# Fitting a Two-Helix Minibinder to a Glycosidase

An exposed phenylalanine sits among the strands of our target site, on a glycosidase from Candidatus Aminicenantes. A 67-residue minibinder lays two helices across this largely nonpolar surface. All structures and binding outcomes here are computed predictions, with no measurements behind them.

Target sequence: MINKKGVREKLHVVKLRITLKGKLVCLPEKVVLKPGDKIIWRWSGAQDYPFGLVIKSPYTPLTRHFYTTSLKPGVEKKIEANALKCAPAGHYHYLVAAYVDNRILVEDPEIIVRPPDKGGP

Starting binder: LSLREVERVFQRAFKRYERLVEEVERELREMPGGGSPEAKEAAWREIKRGYAEMLRELFDEEARRAQ

Predicted structure:
């Protein structure tokens, strides 16, 4: 018997935070997702800061290699992205850089794309 | 710096990042077997360091223009 179910796209949240020692951290550092899932990077503290991210070349599991936060005043500093429906399984390093009080803080978390589910038993 | 200036810096940094990655990956391809796991890890550290330096340089440059 073959059990076929539609894949529901899930939303993943990576929280950005500045530690007491002034270090940028991404939680989780390794986000595990499936092709077609959505991911949001947003600040967990009271203060948000502009930031960008770049995906290690040559391949990206997302629709773009580069993202940056909105220009609009009063808009939350977040980034939203979608994983490609055809994204190959694997580990994808990326860099997150935030502009905090005239300083640049950089961290190198990962996106892990799971293999697609196999058909049937 | 204004939000527009910050975004512009990130966009410029991405262009330079692409060139840095291409250069580092070319160096790896010229190694036997495409480089050892240790060489690949070192290349990633080099890319991270270079990108951070590019951002600092570009932000400093933009801050000077605002004077």

That phenylalanine is the target's F66. Each trial mutates the binder, starting from the best design so far.

## Helix 1 and the N-terminus

Trial 1 is F14->Y, which, introduced into this binder, is a predicted improvement for binding. Both rings lie against target V54, H65 and F66, so the contacts do not explain the gain. Tyrosine keeps the aromatic surface while adding a hydroxyl, which may suit a partly exposed position. Y14 is carried forward.

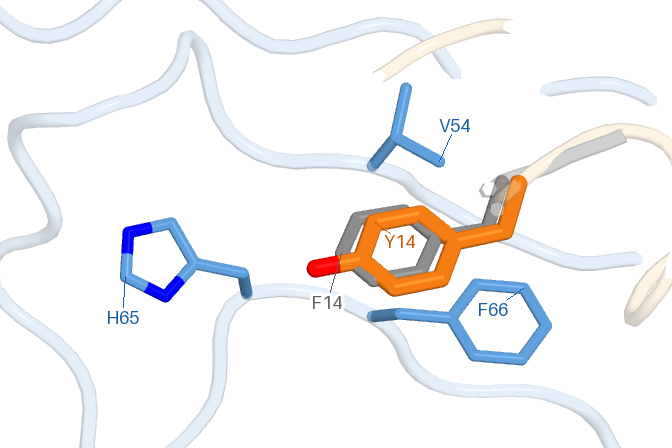
F14->Y beside target V54, H65 and F66, with the old side chain gray, the new one orange and the target's residues blue. Here and below, any dashes link polar atoms that lie close in one sampled model; some don't hold up in repeat predictions, and the text doesn't count them.

Trial 2 pairs L1->R with L3->P and is predicted to fall far short of the best design so far. Binder L1 only grazes target Y99, while L3 rests on target L71 and K77. The variant cannot be placed reliably, so its contacts are unknown. Proline may disturb the start of helix 1, and arginine puts a charge in place of a nonpolar group. Both leucines stay.

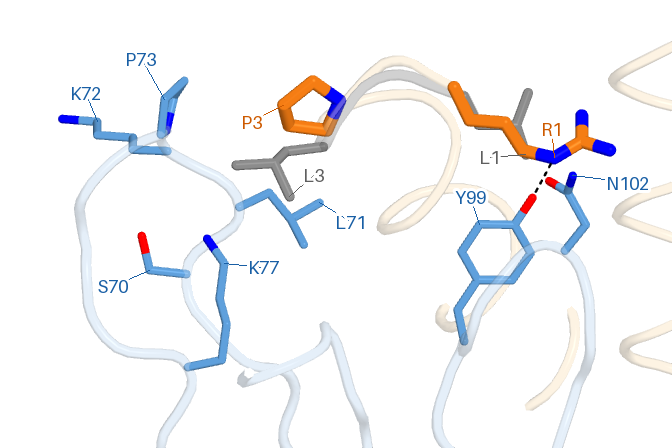
L3->P and L1->R near target L71, K77 and Y99.

## The nonpolar faces of both helices

Trial 3 combines V21->M and L55->S, and binding-wise the variant is predicted to be severely impaired. Binder V21 touches target S57, and L55 in helix 2 covers target I104. No dependable complex emerges. Serine is probably too small and polar to cover an isoleucine, though the longer methionine could also be responsible. Neither is kept.

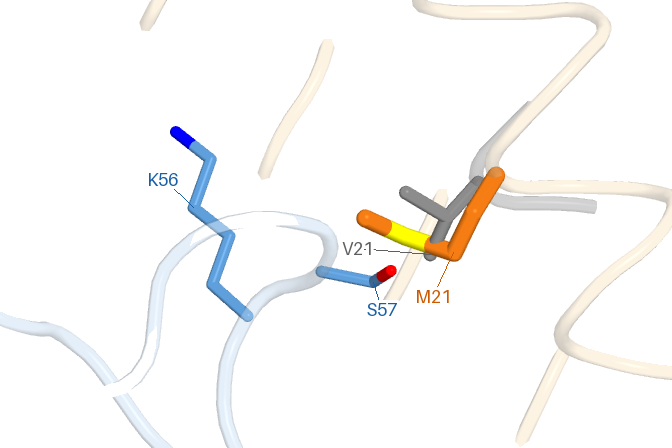
V21->M near target K56 and S57, with the variant laid onto the earlier design's pose.

Trial 4 makes F10->Q, Q11->Y, W44->Q and Y51->V, which together are expected to weaken the complex greatly. In helix 1, F10 sits on target F51, G52, F66 and A97, and Q11 on F66. In helix 2, W44 spans target K56, H93, Y94 and L95 and hydrogen-bonds to D108, while Y51 covers V54 and L95. The variant's position is uncertain. Losing three rings plausibly strips away much of the buried surface, and the set is dropped.

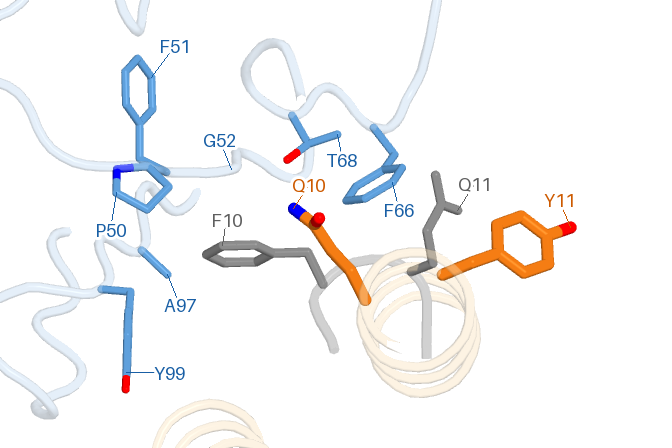
F10->Q and Q11->Y near target F51, F66 and A97, overlaid on the earlier design's pose.

Trial 5 brings L3->K, Y14->R, L55->F and F59->W, a set predicted to be strongly unfavorable for binding. The first two put charges where the binder meets target L71 and the V54/F66 patch. The others enlarge the residues on target I104, one of which, F59, also touches target Y99. Buried charge and crowding are both possible causes, but the model yields no trustworthy arrangement to inspect. All four are discarded.

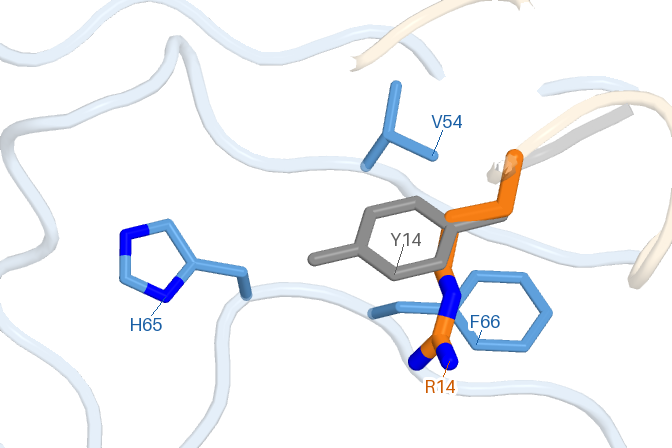
Y14->R by target V54, H65 and F66, superimposed on the earlier design's pose.

## The polar rim

Trial 6 introduces E7->N and A63->R, in terms of predicted binding a large improvement over the best design so far. Binder E7 leans on target T68 and L71. The shorter, neutral N7 keeps the L71 contact and hydrogen-bonds to T68. In helix 2, A63 has no steady partner, whereas R63 reaches the backbone of target N102 with a hydrogen bond.

Elsewhere, binder Y17 gains a hydrogen bond to the backbone of target K56, and F10 loses touch with target G52. The new polar links may pin down the edges of the nonpolar patch, though neither mutation can take sole credit. Both are carried forward.

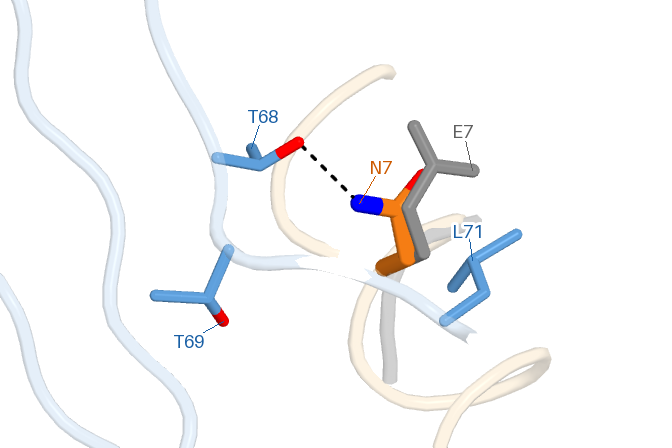
E7->N beside target T68, T69 and L71.

Trial 7 is E25->I, and introducing it is a predicted setback for binding. E25, far along helix 1, just brushes target K56 and S57, and I25 finds no consistent partner. Binder Y17 gains contact with target L95 but loses its packing and backbone hydrogen bond with target I55. In this setting, isoleucine seems to give up a polar group without finding a surface to cover. E25 stays.

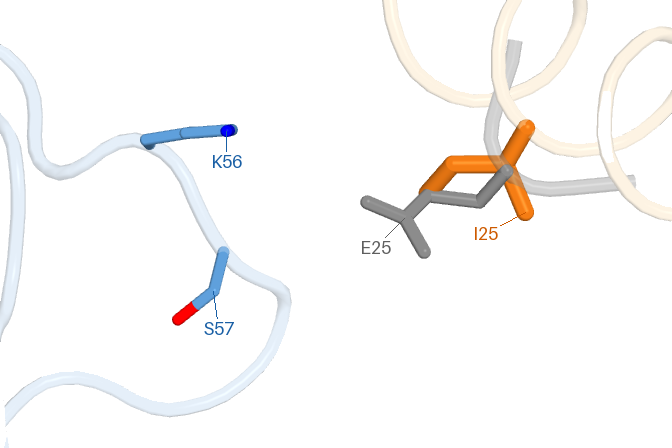
E25->I near target K56 and S57.

Trial 8 tests Y17->L with R63->Y, which is predicted to underperform the best design so far by a wide margin. Binder Y17 lies on target V54 and I55 and hydrogen-bonds to the backbone of I55 and K56, something a leucine side chain cannot do. Tyrosine at 63 may not reproduce arginine's link to target N102. The variant has no convincing docked structure, so lost hydrogen bonds are only a likely explanation. Y17 and R63 remain.

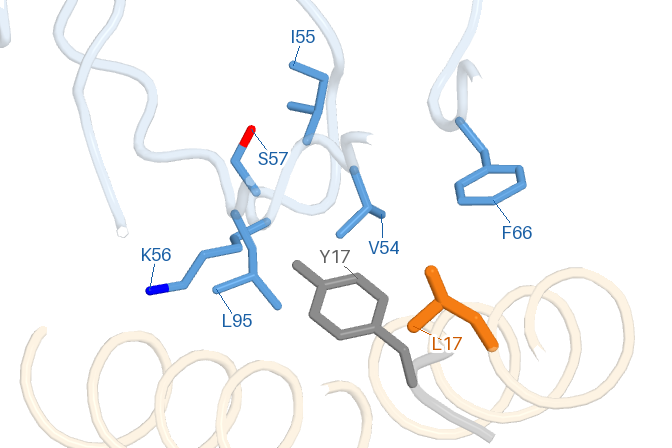
Y17->L among target V54, I55, K56 and L95.

## Around the target's Y99 and F66

Trial 9 joins L1->F and Y14->F, and the variant's predicted binding is badly impaired. Position 1 still touches target Y99, and position 14 still meets target V54, H65 and F66. Only the contact between binder W44 and target Y94 disappears, which hardly explains so large a drop. Undoing trial 1 probably contributes, and the ring at position 1 may too. Neither is retained.

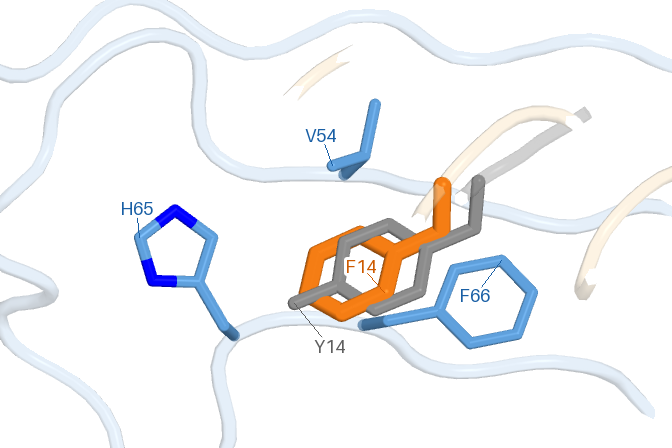
Y14->F against target V54, H65 and F66.

Trial 10 makes L1->Y alone, which is expected to weaken the complex sharply. Binder L1 now rests on target Y99, while the tyrosine variant settles into no reliable position. Although it lies in a terminal loop, this residue matters, perhaps because a compact aliphatic group fits against Y99 better than a ring does. L1 stays.

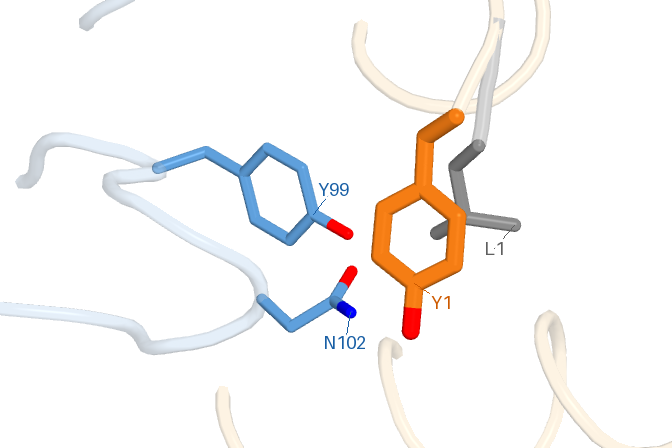
L1->Y near target Y99 and N102, laid onto the earlier design's pose.

Trial 11 isolates F10->Q, which is predicted to be highly unfavorable for binding. Binder F10 nestles among target F51, F66, T68 and A97, and without it the complex cannot be modelled with confidence. Glutamine would probably shed water here without finding enough hydrogen-bond partners. This mutation could by itself account for trial 4, although that does not clear its companions. F10 stays.

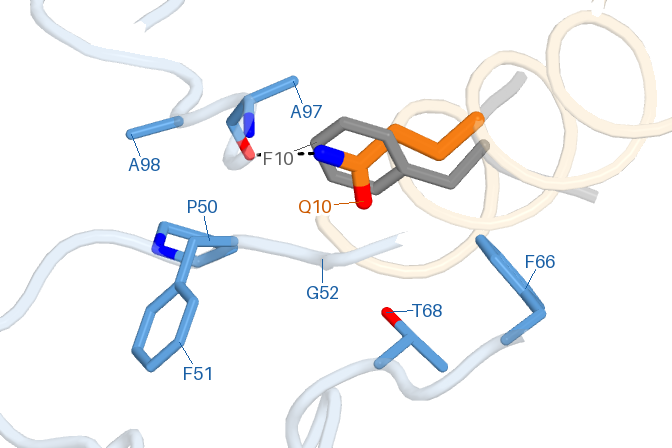
F10->Q among target F51, F66, T68 and A97.

## Helix 2 and its neighbors across the sheet

Trial 12 combines A52->I and M54->I, in terms of predicted binding a step forward from the best design so far. Binder A52 scarcely reaches target V106, while the larger I52 sits against it. Position 54 has no steady target contact before or after, and binder W44 loses its hydrogen bond and packing with target D108. Filling the gap over V106 is the likeliest benefit, though I54 could act within the binder. Both are carried forward.

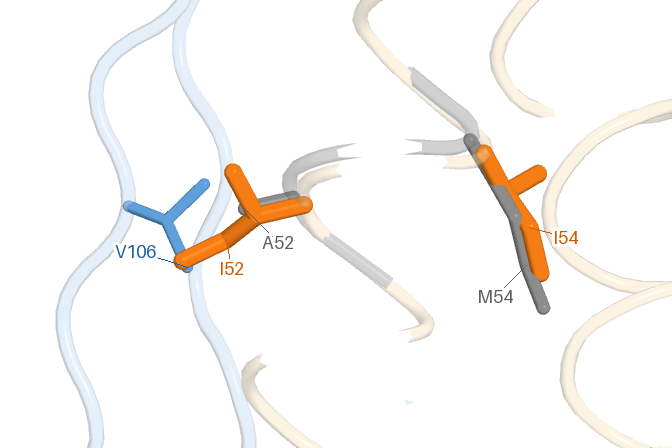
A52->I and M54->I, shown with target V106.

Trial 13 introduces K48->F and F59->M, a major predicted setback for binding. Binder K48 lies along target L95 and forms a salt bridge with D108, which phenylalanine cannot replace. Methionine exchanges the ring on target Y99 and I104 for a flexible chain. Either loss could matter, and the variant's placement is too uncertain to tell. Both are dropped.

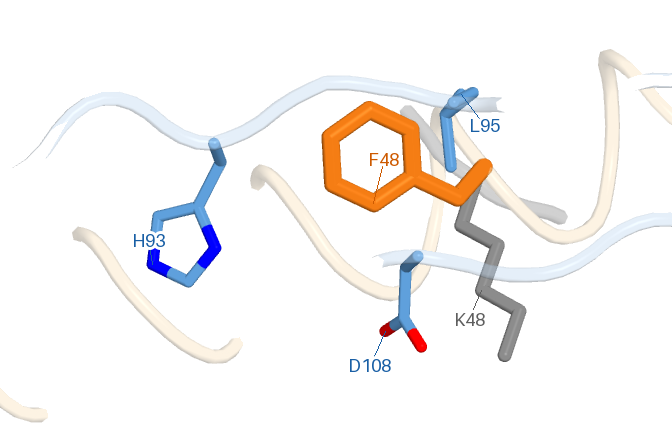
K48->F near target H93, L95 and D108, overlaid on the earlier design's pose.

Trial 14 makes Y14->H, E25->Y, K48->I and Y51->G, and is predicted to trail far behind the best design so far. The set removes the salt bridges from binder K48 to target D108 and from E25, in the current model, to target K56. Histidine puts a smaller, more polar ring by target F66. Glycine uncovers target V54 and L95 and may loosen helix 2. No credible complex results, the causes cannot be separated, and nothing is kept.

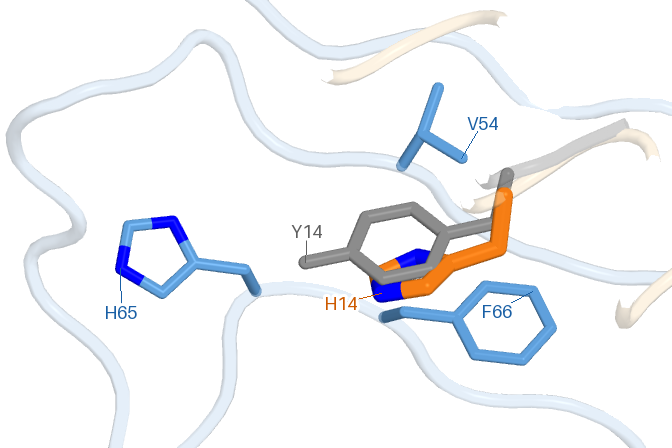
Y14->H by target V54, H65 and F66, superimposed on the earlier design's pose.

## Helix 1 and the binder's loops

Trial 15 combines F10->L, E25->I, M31->R and G35->N, and binding-wise the variant is predicted to be improved. L10 keeps target F51 and F66 and trades A97 for T68. Read alongside trial 11, this suggests that the position needs a nonpolar group but not necessarily a ring. I25 exchanges the salt bridge with target K56 for contact with P58. Loop positions 31 and 35 make no lasting target contact in either form.

Binder V21 moves from target S57 to P58, Y17 trades its links with target I55 for contact with L95, and the backbone of L1 gains a hydrogen bond to target Y99. E25->I is a predicted loss alone in trial 7, so its value may depend on reaching P58, or the other mutations may outweigh it. All four are carried forward.

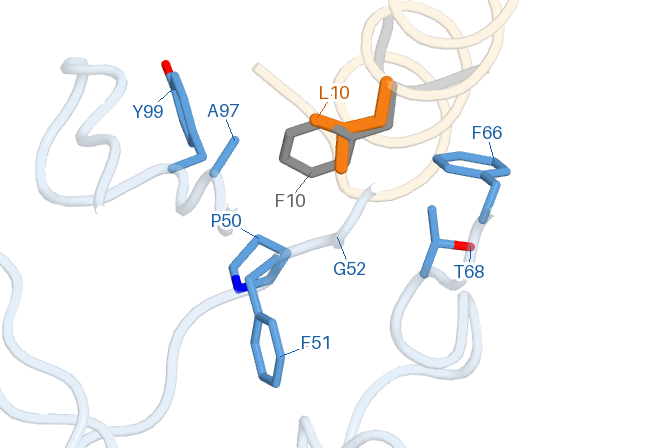
F10->L among target F51, F66, T68 and A97.

Trial 16 is L1->E, which is expected to weaken the complex severely. Binder L1 both covers target Y99 and hydrogen-bonds to it through the backbone. Glutamate could in principle keep that bond, yet the variant cannot be docked reliably. Together with trial 10, this suggests that leucine's shape and nonpolar character both count. L1 stays.

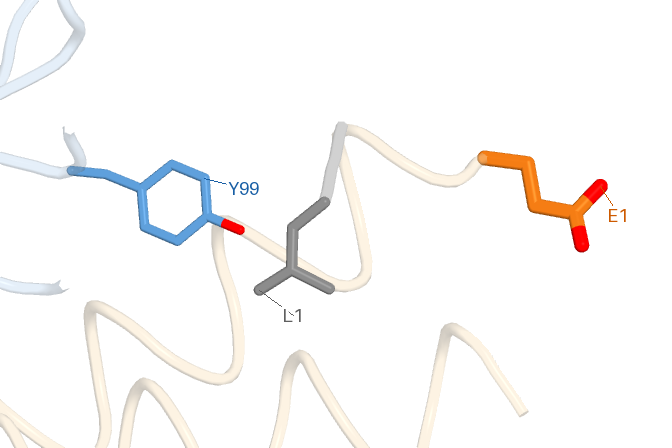
L1->E beside target Y99, laid onto the earlier design's pose.

## What this target wants

The overall best design comes from trial 15 and carries E7->N, F10->L, F14->Y, E25->I, M31->R, G35->N, A52->I, M54->I and A63->R. Its interface is modelled with confidence, and it is predicted to bind far better than the start.

Final binder: LSLREVNRVLQRAYKRYERLVEEVIRELRERPGGNSPEAKEAAWREIKRGYIEILRELFDEERRRAQ

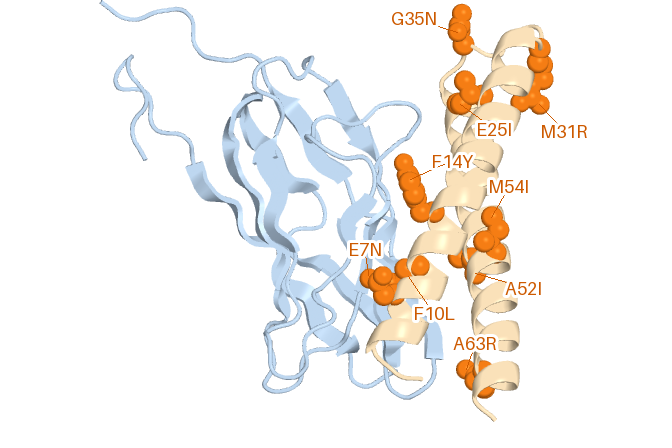
The whole final complex, with the target pale blue, the binder pale orange and side chains that differ from the start as orange spheres.

The predictions favor a nonpolar center. In the binder, that means leucine at 1 against target Y99, leucine or phenylalanine at 10 against F51 and F66, and tyrosine at 14 over V54, H65 and F66. With support only from combined mutations, they also favor binder W44 and Y51 around target L95, I52 on V106, L55 and F59 on I104, and L3 on L71. Binder V21 and I25 cover target P58, though isoleucine at 25 depends on its setting.

Around that center, the favored designs place polar groups within reach of specific partners: binder N7 with target T68, Y17 with the K56 backbone, K48 with D108, and R63 with the N102 backbone.

The clearest things to avoid are glutamine at binder position 10 and tyrosine or glutamate at position 1. More tentatively, the predictions argue against charges on the nonpolar face, small residues in place of the large ones on helix 2, and removing the side chains that make the rim's hydrogen bonds.